The target is a DNA-packaging protein from Bacillota, or possibly one domain of it.

Target sequence: MIGLNELKLALRIDTSDDDPLLNIFMGTASDYVKGAIGDRIPDFYDNNFKFDTAVILLTDHYYKTRSATDETDLKKVPFGVTTLILQMKGDYLYALQQSSADSAT

Starting nanobody, numbered sequentially along the chain: QVQLVESGGGLVQAGGSLRLSCAASGSISRIYATGWYRQAPGKQRELVAAIFLLGLIIYADSVKGRFTLSRDNAKNTVYLQMNSLKPEDTAVYYCNVETMDQYWGQGTQVTVSS

All structures and binding effects here are computed, not measured.

The first design combines L54Y, I57L, I58N and T99S, which are predicted to leave the binder holding the target far less tightly. In the starting design, the incumbent, CDR2 residue L54 rests against target A10 and F49 and I58 against target Q87, while I57 and T99 make no lasting contact. The variant cannot be placed with confidence. Added bulk at 54 or lost hydrophobic surface at 58 could be responsible.

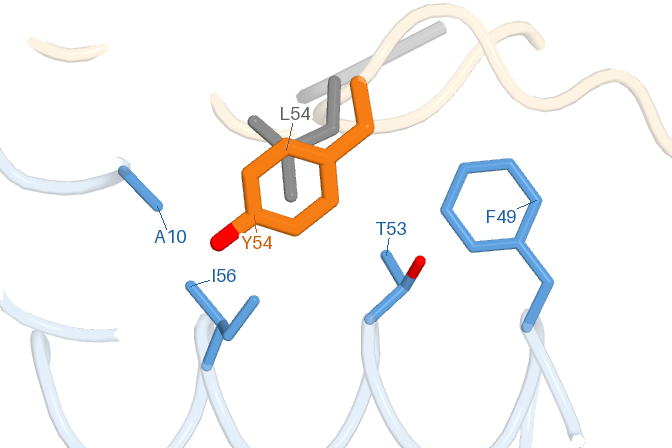
L54Y near target A10 and F49, overlaid on the earlier pose, with the old side chain gray, the new one orange and target residues blue. Throughout, dashed lines are the polar contacts of just the one model drawn; the text counts only contacts that most of the models share.

With Y32W, F52R, L53N and E98Y, the predicted grip loosens sharply. In the incumbent, CDR1 residue Y32 hydrogen-bonds to target D60 and the backbone of H61, and CDR3 residue E98 to the backbone of target F79 and G80. F52 and L53 both cover target L57. No reliable pose survives, plausibly because the edits disturb hydrogen bonds and nonpolar contacts at once.

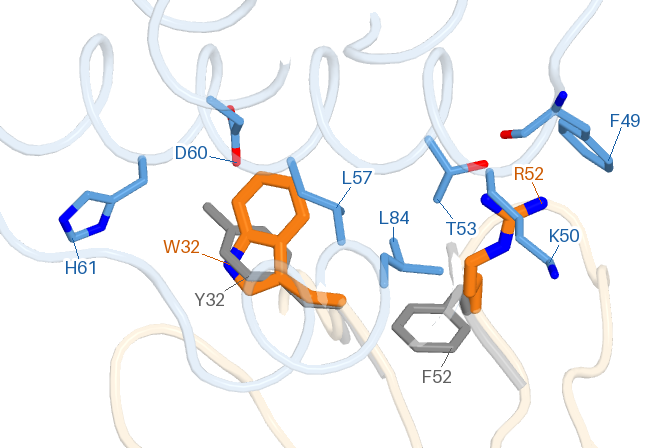
F52R and Y32W on the earlier pose, near target T53, L57, D60 and H61.

Together, L53I, M100R, D101E and Q102E render the binder much less potent at binding in the prediction. In the incumbent's CDR3, M100 lies along target K64, Q102 meets target F79, and D101 has no steady partner. The variant finds no convincing position. An arginine beside the target's lysine could be repelled, though no edit is tested alone here.

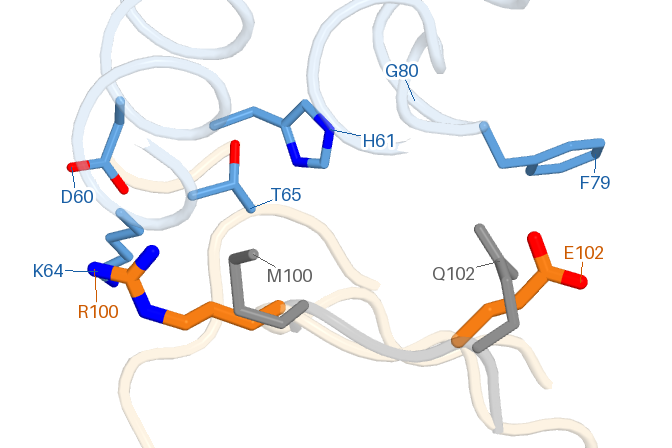
Q102E and M100R on the earlier pose, near target K64 and F79.

Against the incumbent, the design carrying L53I, T99S, M100R and Q102D loses on predicted binding by a wide margin. Its placement is again uncertain. It shares L53I and M100R with the previous design and also sets an acid by target F79, whose ring offers no compensating charge, so the same suspects remain.

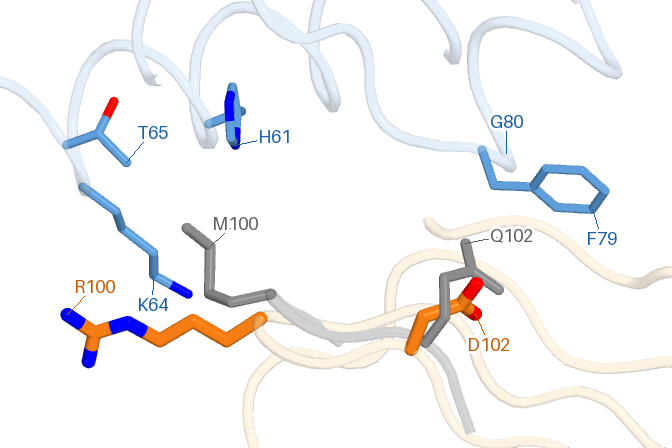
M100R and Q102D on the earlier pose, near target K64 and F79.

Next come L53Y, L54F and I58K in CDR2 with E98L in CDR3, which are predicted to weaken binding greatly. No dependable complex emerges. Two rings replace the leucines that touch target L57, A10 and F49, which may crowd that surface. A leucine at 98 also cannot accept hydrogen bonds from the target backbone through its side chain, as glutamate can.

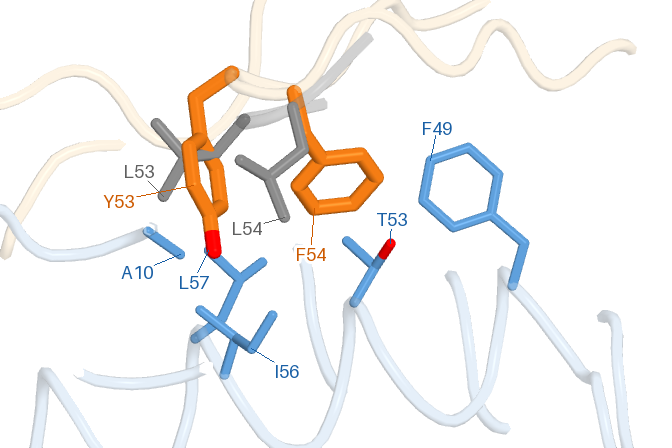
L54F and L53Y on the earlier pose, near target A10, F49 and L57.

Relative to the incumbent, M100A is predicted to bind worse. The methionine reaches target K64, whereas the alanine only grazes target K76, and the hydrogen bond from binder Y32 to the backbone of target H61 disappears too. Lysine has a long hydrocarbon stem beneath its charge, and this single edit suggests that position 100 benefits from enough length to lie against it.

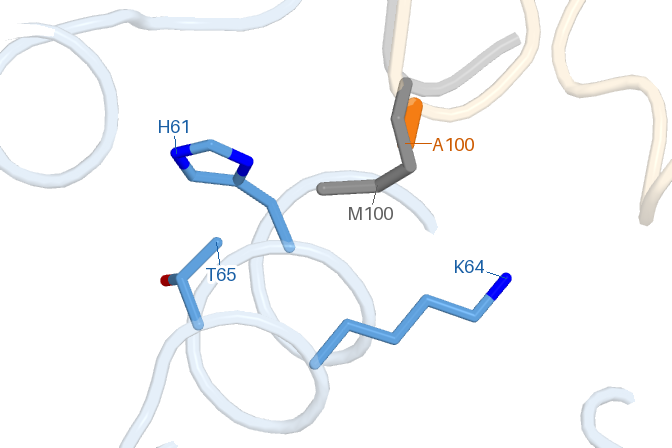
M100A with target H61, K64 and T65.

F52Y, L53V, L56V and I58L are expected to leave the binder attached far less tightly. In the incumbent, F52 nestles among target T53, L57, G80, T83 and L84, and L56 leans on target F49 and K50. These edits look conservative, yet the pose becomes unreliable. A hydroxyl may be awkward to bury at 52, and the valines may fall short of their partners.

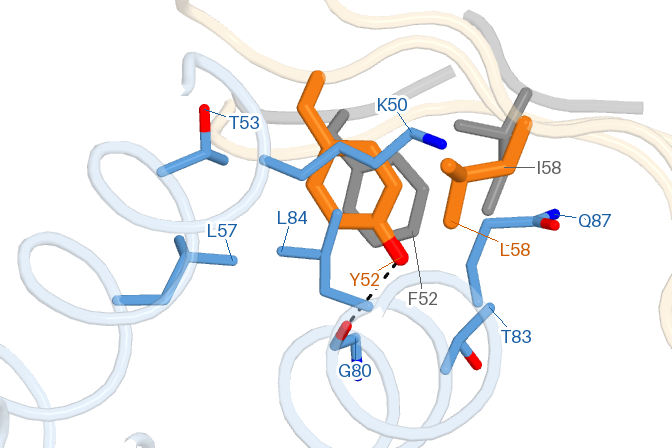
F52Y and I58L with target T53, L57, L84 and Q87.

The modelled grip of the L53F variant loosens drastically. The leucine touches target L57, and with phenylalanine in its place no trustworthy arrangement is found. Both side chains are hydrophobic, so the old contact does not explain the loss. The ring may fit poorly among the binder residues currently around it.

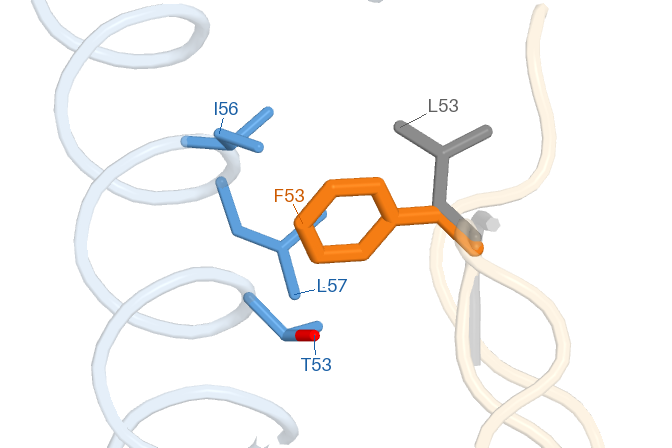
L53F on the earlier pose, near target T53, I56 and L57.

F52D is predicted to render the binder far less potent at binding, and the complex loses its defined pose. The edit trades the ring lying among target T53, L57, G80, T83 and L84 for a short acid. Burying a charge costs it its surrounding water, and none of these target residues supplies an opposite charge, so the site appears to need nonpolar bulk.

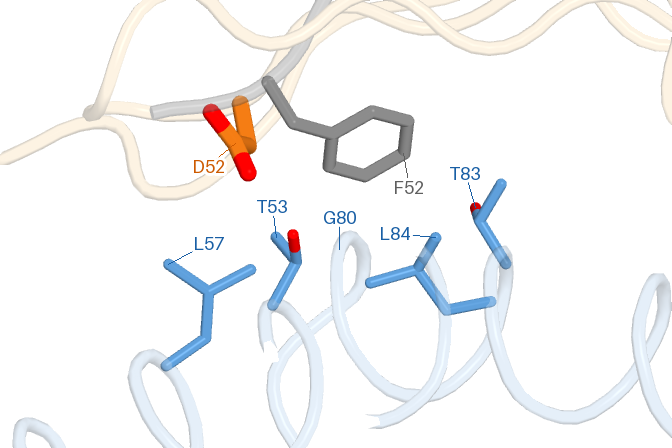
F52D with target T53, L57, G80, T83 and L84.

Against the incumbent, Y32H, F52G, I58N and Y59R together lose heavily on computed binding. Where this variant sits is unclear. Glycine would leave the space beside target L57 and L84 empty, a plausible cause. However, Y32's bonding to target D60 and the contacts of I58 and, faintly, Y59 with target Q87 are all exposed to change as well.

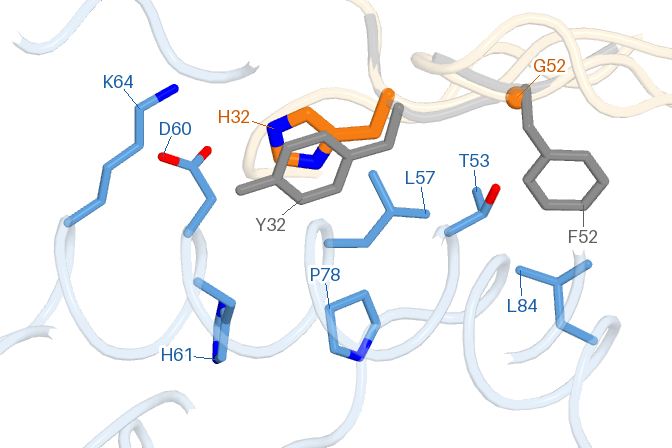
Y32H and F52G on the earlier pose, near target L57, D60, H61 and L84.

Now come Y32D in CDR1, L53F in CDR2, and N96V and M100W in CDR3, which are predicted to strengthen binding. This design becomes the incumbent. W100 keeps the contact with target K64 and extends to T65, V96 settles against target F79, and F53 touches target L57 as the leucine did. Binder I58 also gains target K50.

There are apparent costs. D32 still touches target L57 but gives up the tyrosine's hydrogen bonds and sits near the like charge of target D60. Binder R30 loses its bond to the backbone of target L11, and F52 its contact with target T83. No single edit can take the credit, but L53F, so damaging alone, is evidently compatible with this setting. Perhaps the smaller residue at 32, which shares target L57 with it, makes room.

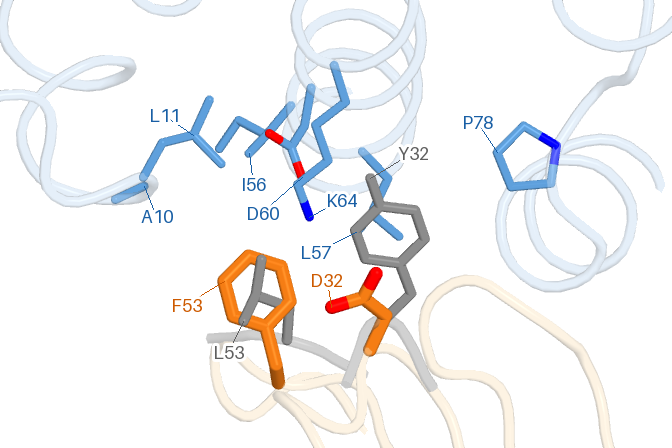
Y32D and L53F with target I56, L57, D60 and K64.

Relative to this new incumbent, the design with F53I, V96N, W100E and Q102E is expected to bind much worse. It has no well-supported pose. Glutamate at 100 might seem a natural partner for target K64, but any such attraction fails to rescue a design that also gives up the rings against target K64 and L57.

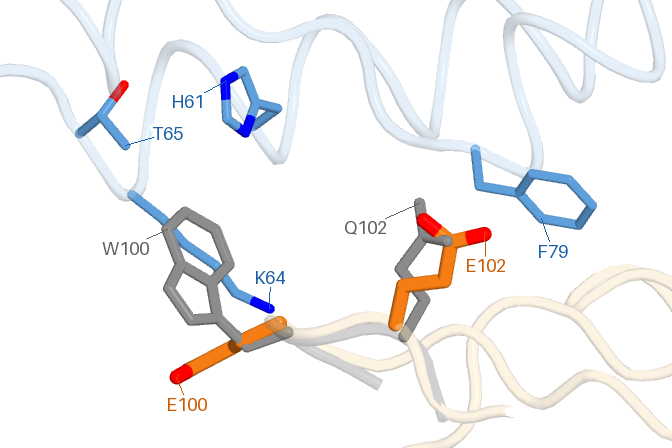
Q102E and W100E on the earlier pose, near target K64, T65 and F79.

V96N alone is predicted to leave the binder holding the target more tightly, and it is carried forward into the incumbent. The restored asparagine only brushes target F79, where valine makes fuller contact, and binder E98 loses its contact with target P78. The contacts therefore do not explain the gain. The result does indicate that the earlier improvement comes from the remaining edits, Y32D, L53F and M100W, as a group.

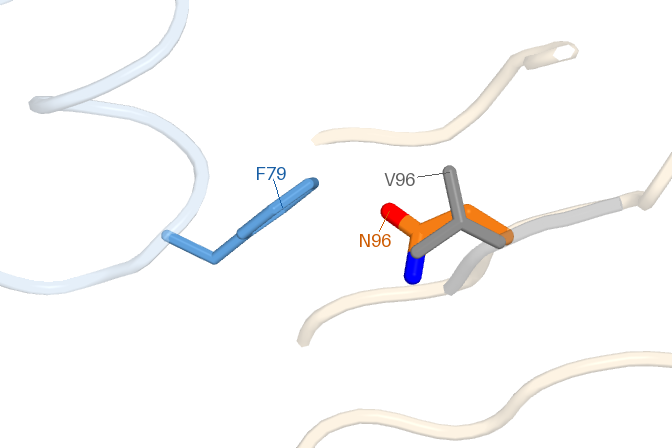
V96N with target F79.

With L54Q, L56Y, Y59S and W100P, the computed grip loosens severely, and the binder's position is unresolved. In the incumbent, L54 and L56 flank target F49, Y59 makes a backbone hydrogen bond to target Q87, and W100 spans target H61, K64 and T65. Glutamine brings polarity to a nonpolar patch, while proline removes the broad ring and constrains CDR3. Either could hurt.

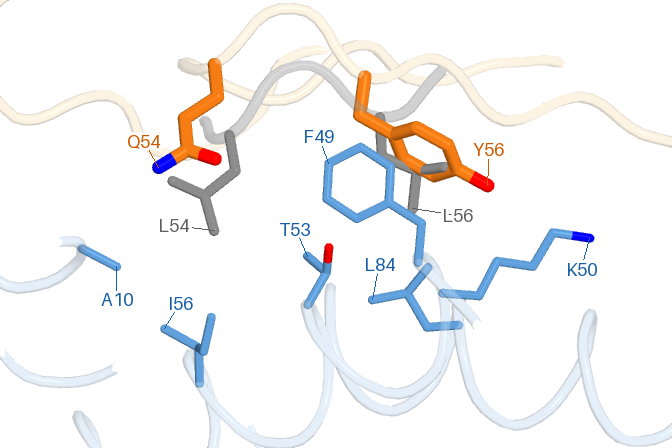
L56Y and L54Q on the earlier pose, near target A10, F49, K50 and T53.

F52I, F53Y, I58L and W100F are expected to render the binder much less potent at binding. The incumbent's F53 lies on target I56 and L57, and its I58 meets target K50, L84 and Q87. All four replacements remain largely hydrophobic, yet no credible pose results, which suggests that shape matters here as well as greasiness.

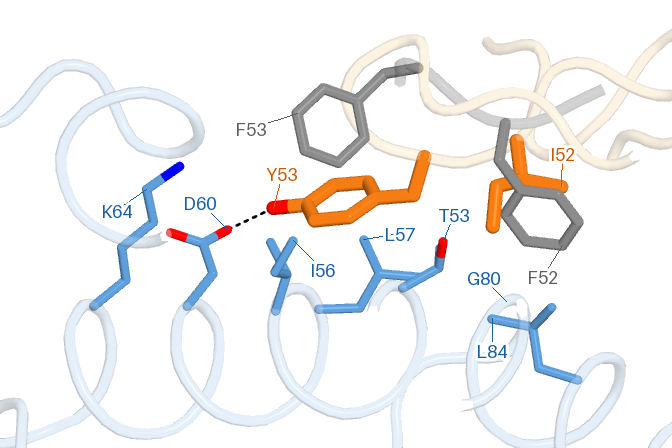
F52I and F53Y with target T53, I56, L57 and L84.

Against the incumbent, Q102W loses badly on modelled binding. The glutamine lies against target F79, and although tryptophan could in principle stack there, the variant cannot be positioned reliably. Binder Y37, E98 and W104 already surround that target ring, so there may be little room for another large side chain.

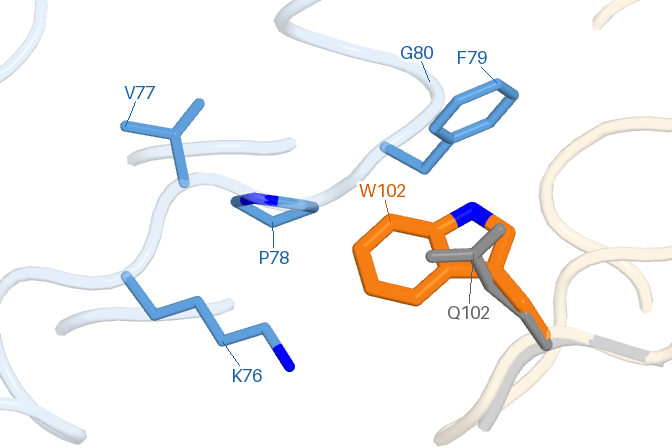
Q102W on the earlier pose, near target P78, F79 and G80.

Next are R30N in CDR1, F52V and L56I in CDR2, and E98S in CDR3, which are predicted to weaken binding substantially. The pose is left in doubt. Asparagine cannot maintain R30's salt bridge to target D60, serine is probably too short for E98's bonds to the backbone of target F79 and G80, and valine would cover less of target L57 and L84. Their separate costs are unknown.

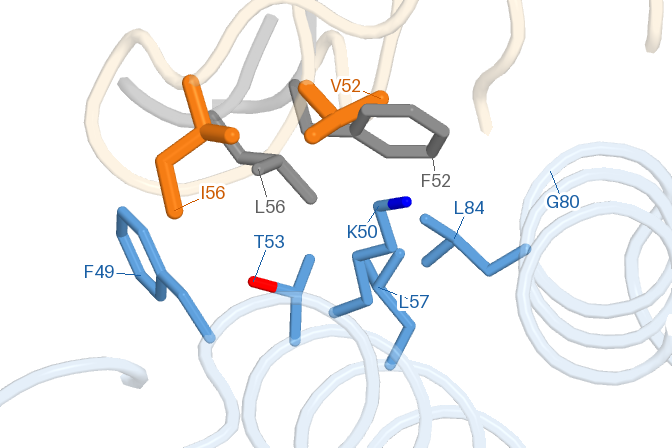
F52V and L56I on the earlier pose, near target F49, K50, L57 and L84.

Relative to the incumbent, the design with R30I, F53L, W100Y and Q102D is predicted to bind far worse. No consistent placement is found. Losing the arginine removes the salt bridge and leaves binder D32 and target D60 without that nearby positive charge, which may sharpen their repulsion. The smaller side chains at 53 and 100 could contribute too.

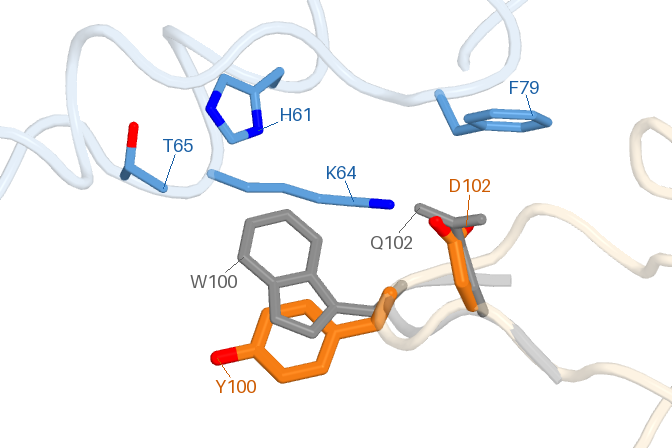
W100Y and Q102D on the earlier pose, near target H61, K64, T65 and F79.

F53L, L56M, I58S and Y59N are expected to leave the binder holding on far less tightly. This variant also lacks a believable pose. The edits reshape the CDR2 surface facing target F49, K50, I56, L57 and L84, and serine in particular would offer little of I58's nonpolar contact, though the blame cannot be divided.

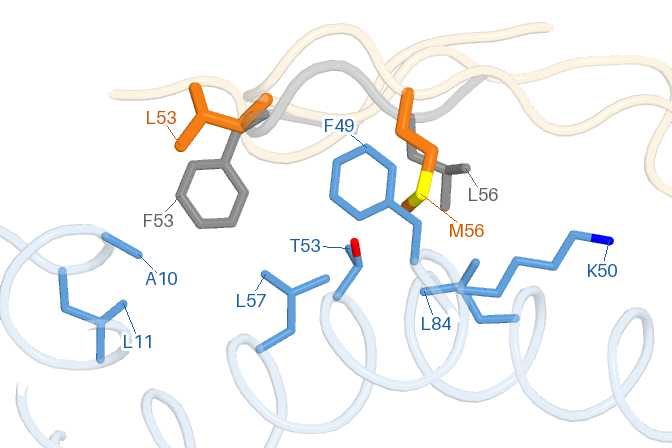
L56M and F53L on the earlier pose, near target F49, K50, T53 and L57.

The best design overall carries Y32D, L53F and M100W, with N96 restored. It is predicted to bind better than the start, and its modelled interface is moderately confident.

Final sequence: QVQLVESGGGLVQAGGSLRLSCAASGSISRIDATGWYRQAPGKQRELVAAIFFLGLIIYADSVKGRFTLSRDNAKNTVYLQMNSLKPEDTAVYYCNVETWDQYWGQGTQVTVSS

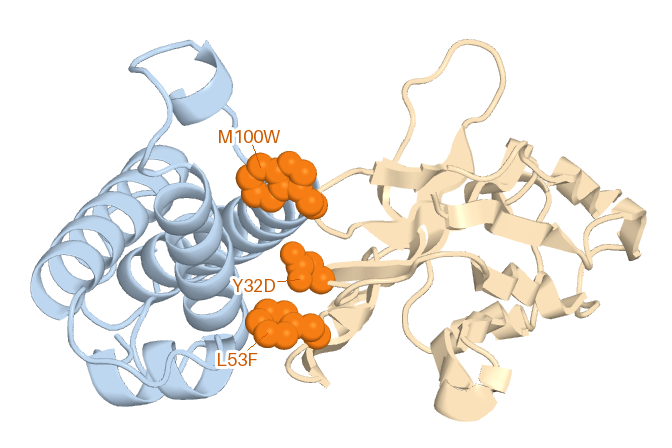
The whole final complex, with the target pale blue, the binder pale orange and side chains that differ from the start as orange spheres.

The predictions favor a closely fitted hydrophobic CDR2 against this target's helices: F52 among target T53, L57, G80 and L84, leucines at 54 and 56 beside target F49, and I58 reaching target K50, L84 and Q87. They favor a long, largely nonpolar side chain at 100 against target K64, with W100 accompanied by D32 and F53 as a set. The best design also keeps R30 paired with target D60, E98 bonded to the target backbone, and Y37, Q102 and W104 around target F79, although R30 and E98 are only ever edited alongside other positions and Y37 and W104 are untested.

The single edits argue against an acid at 52, alanine at 100, tryptophan at 102, valine in place of N96, and F53 introduced alone. Even mild swaps fare poorly when several are made across CDR2, so the predictions favor preserving its shape and judging each side chain together with its neighbours.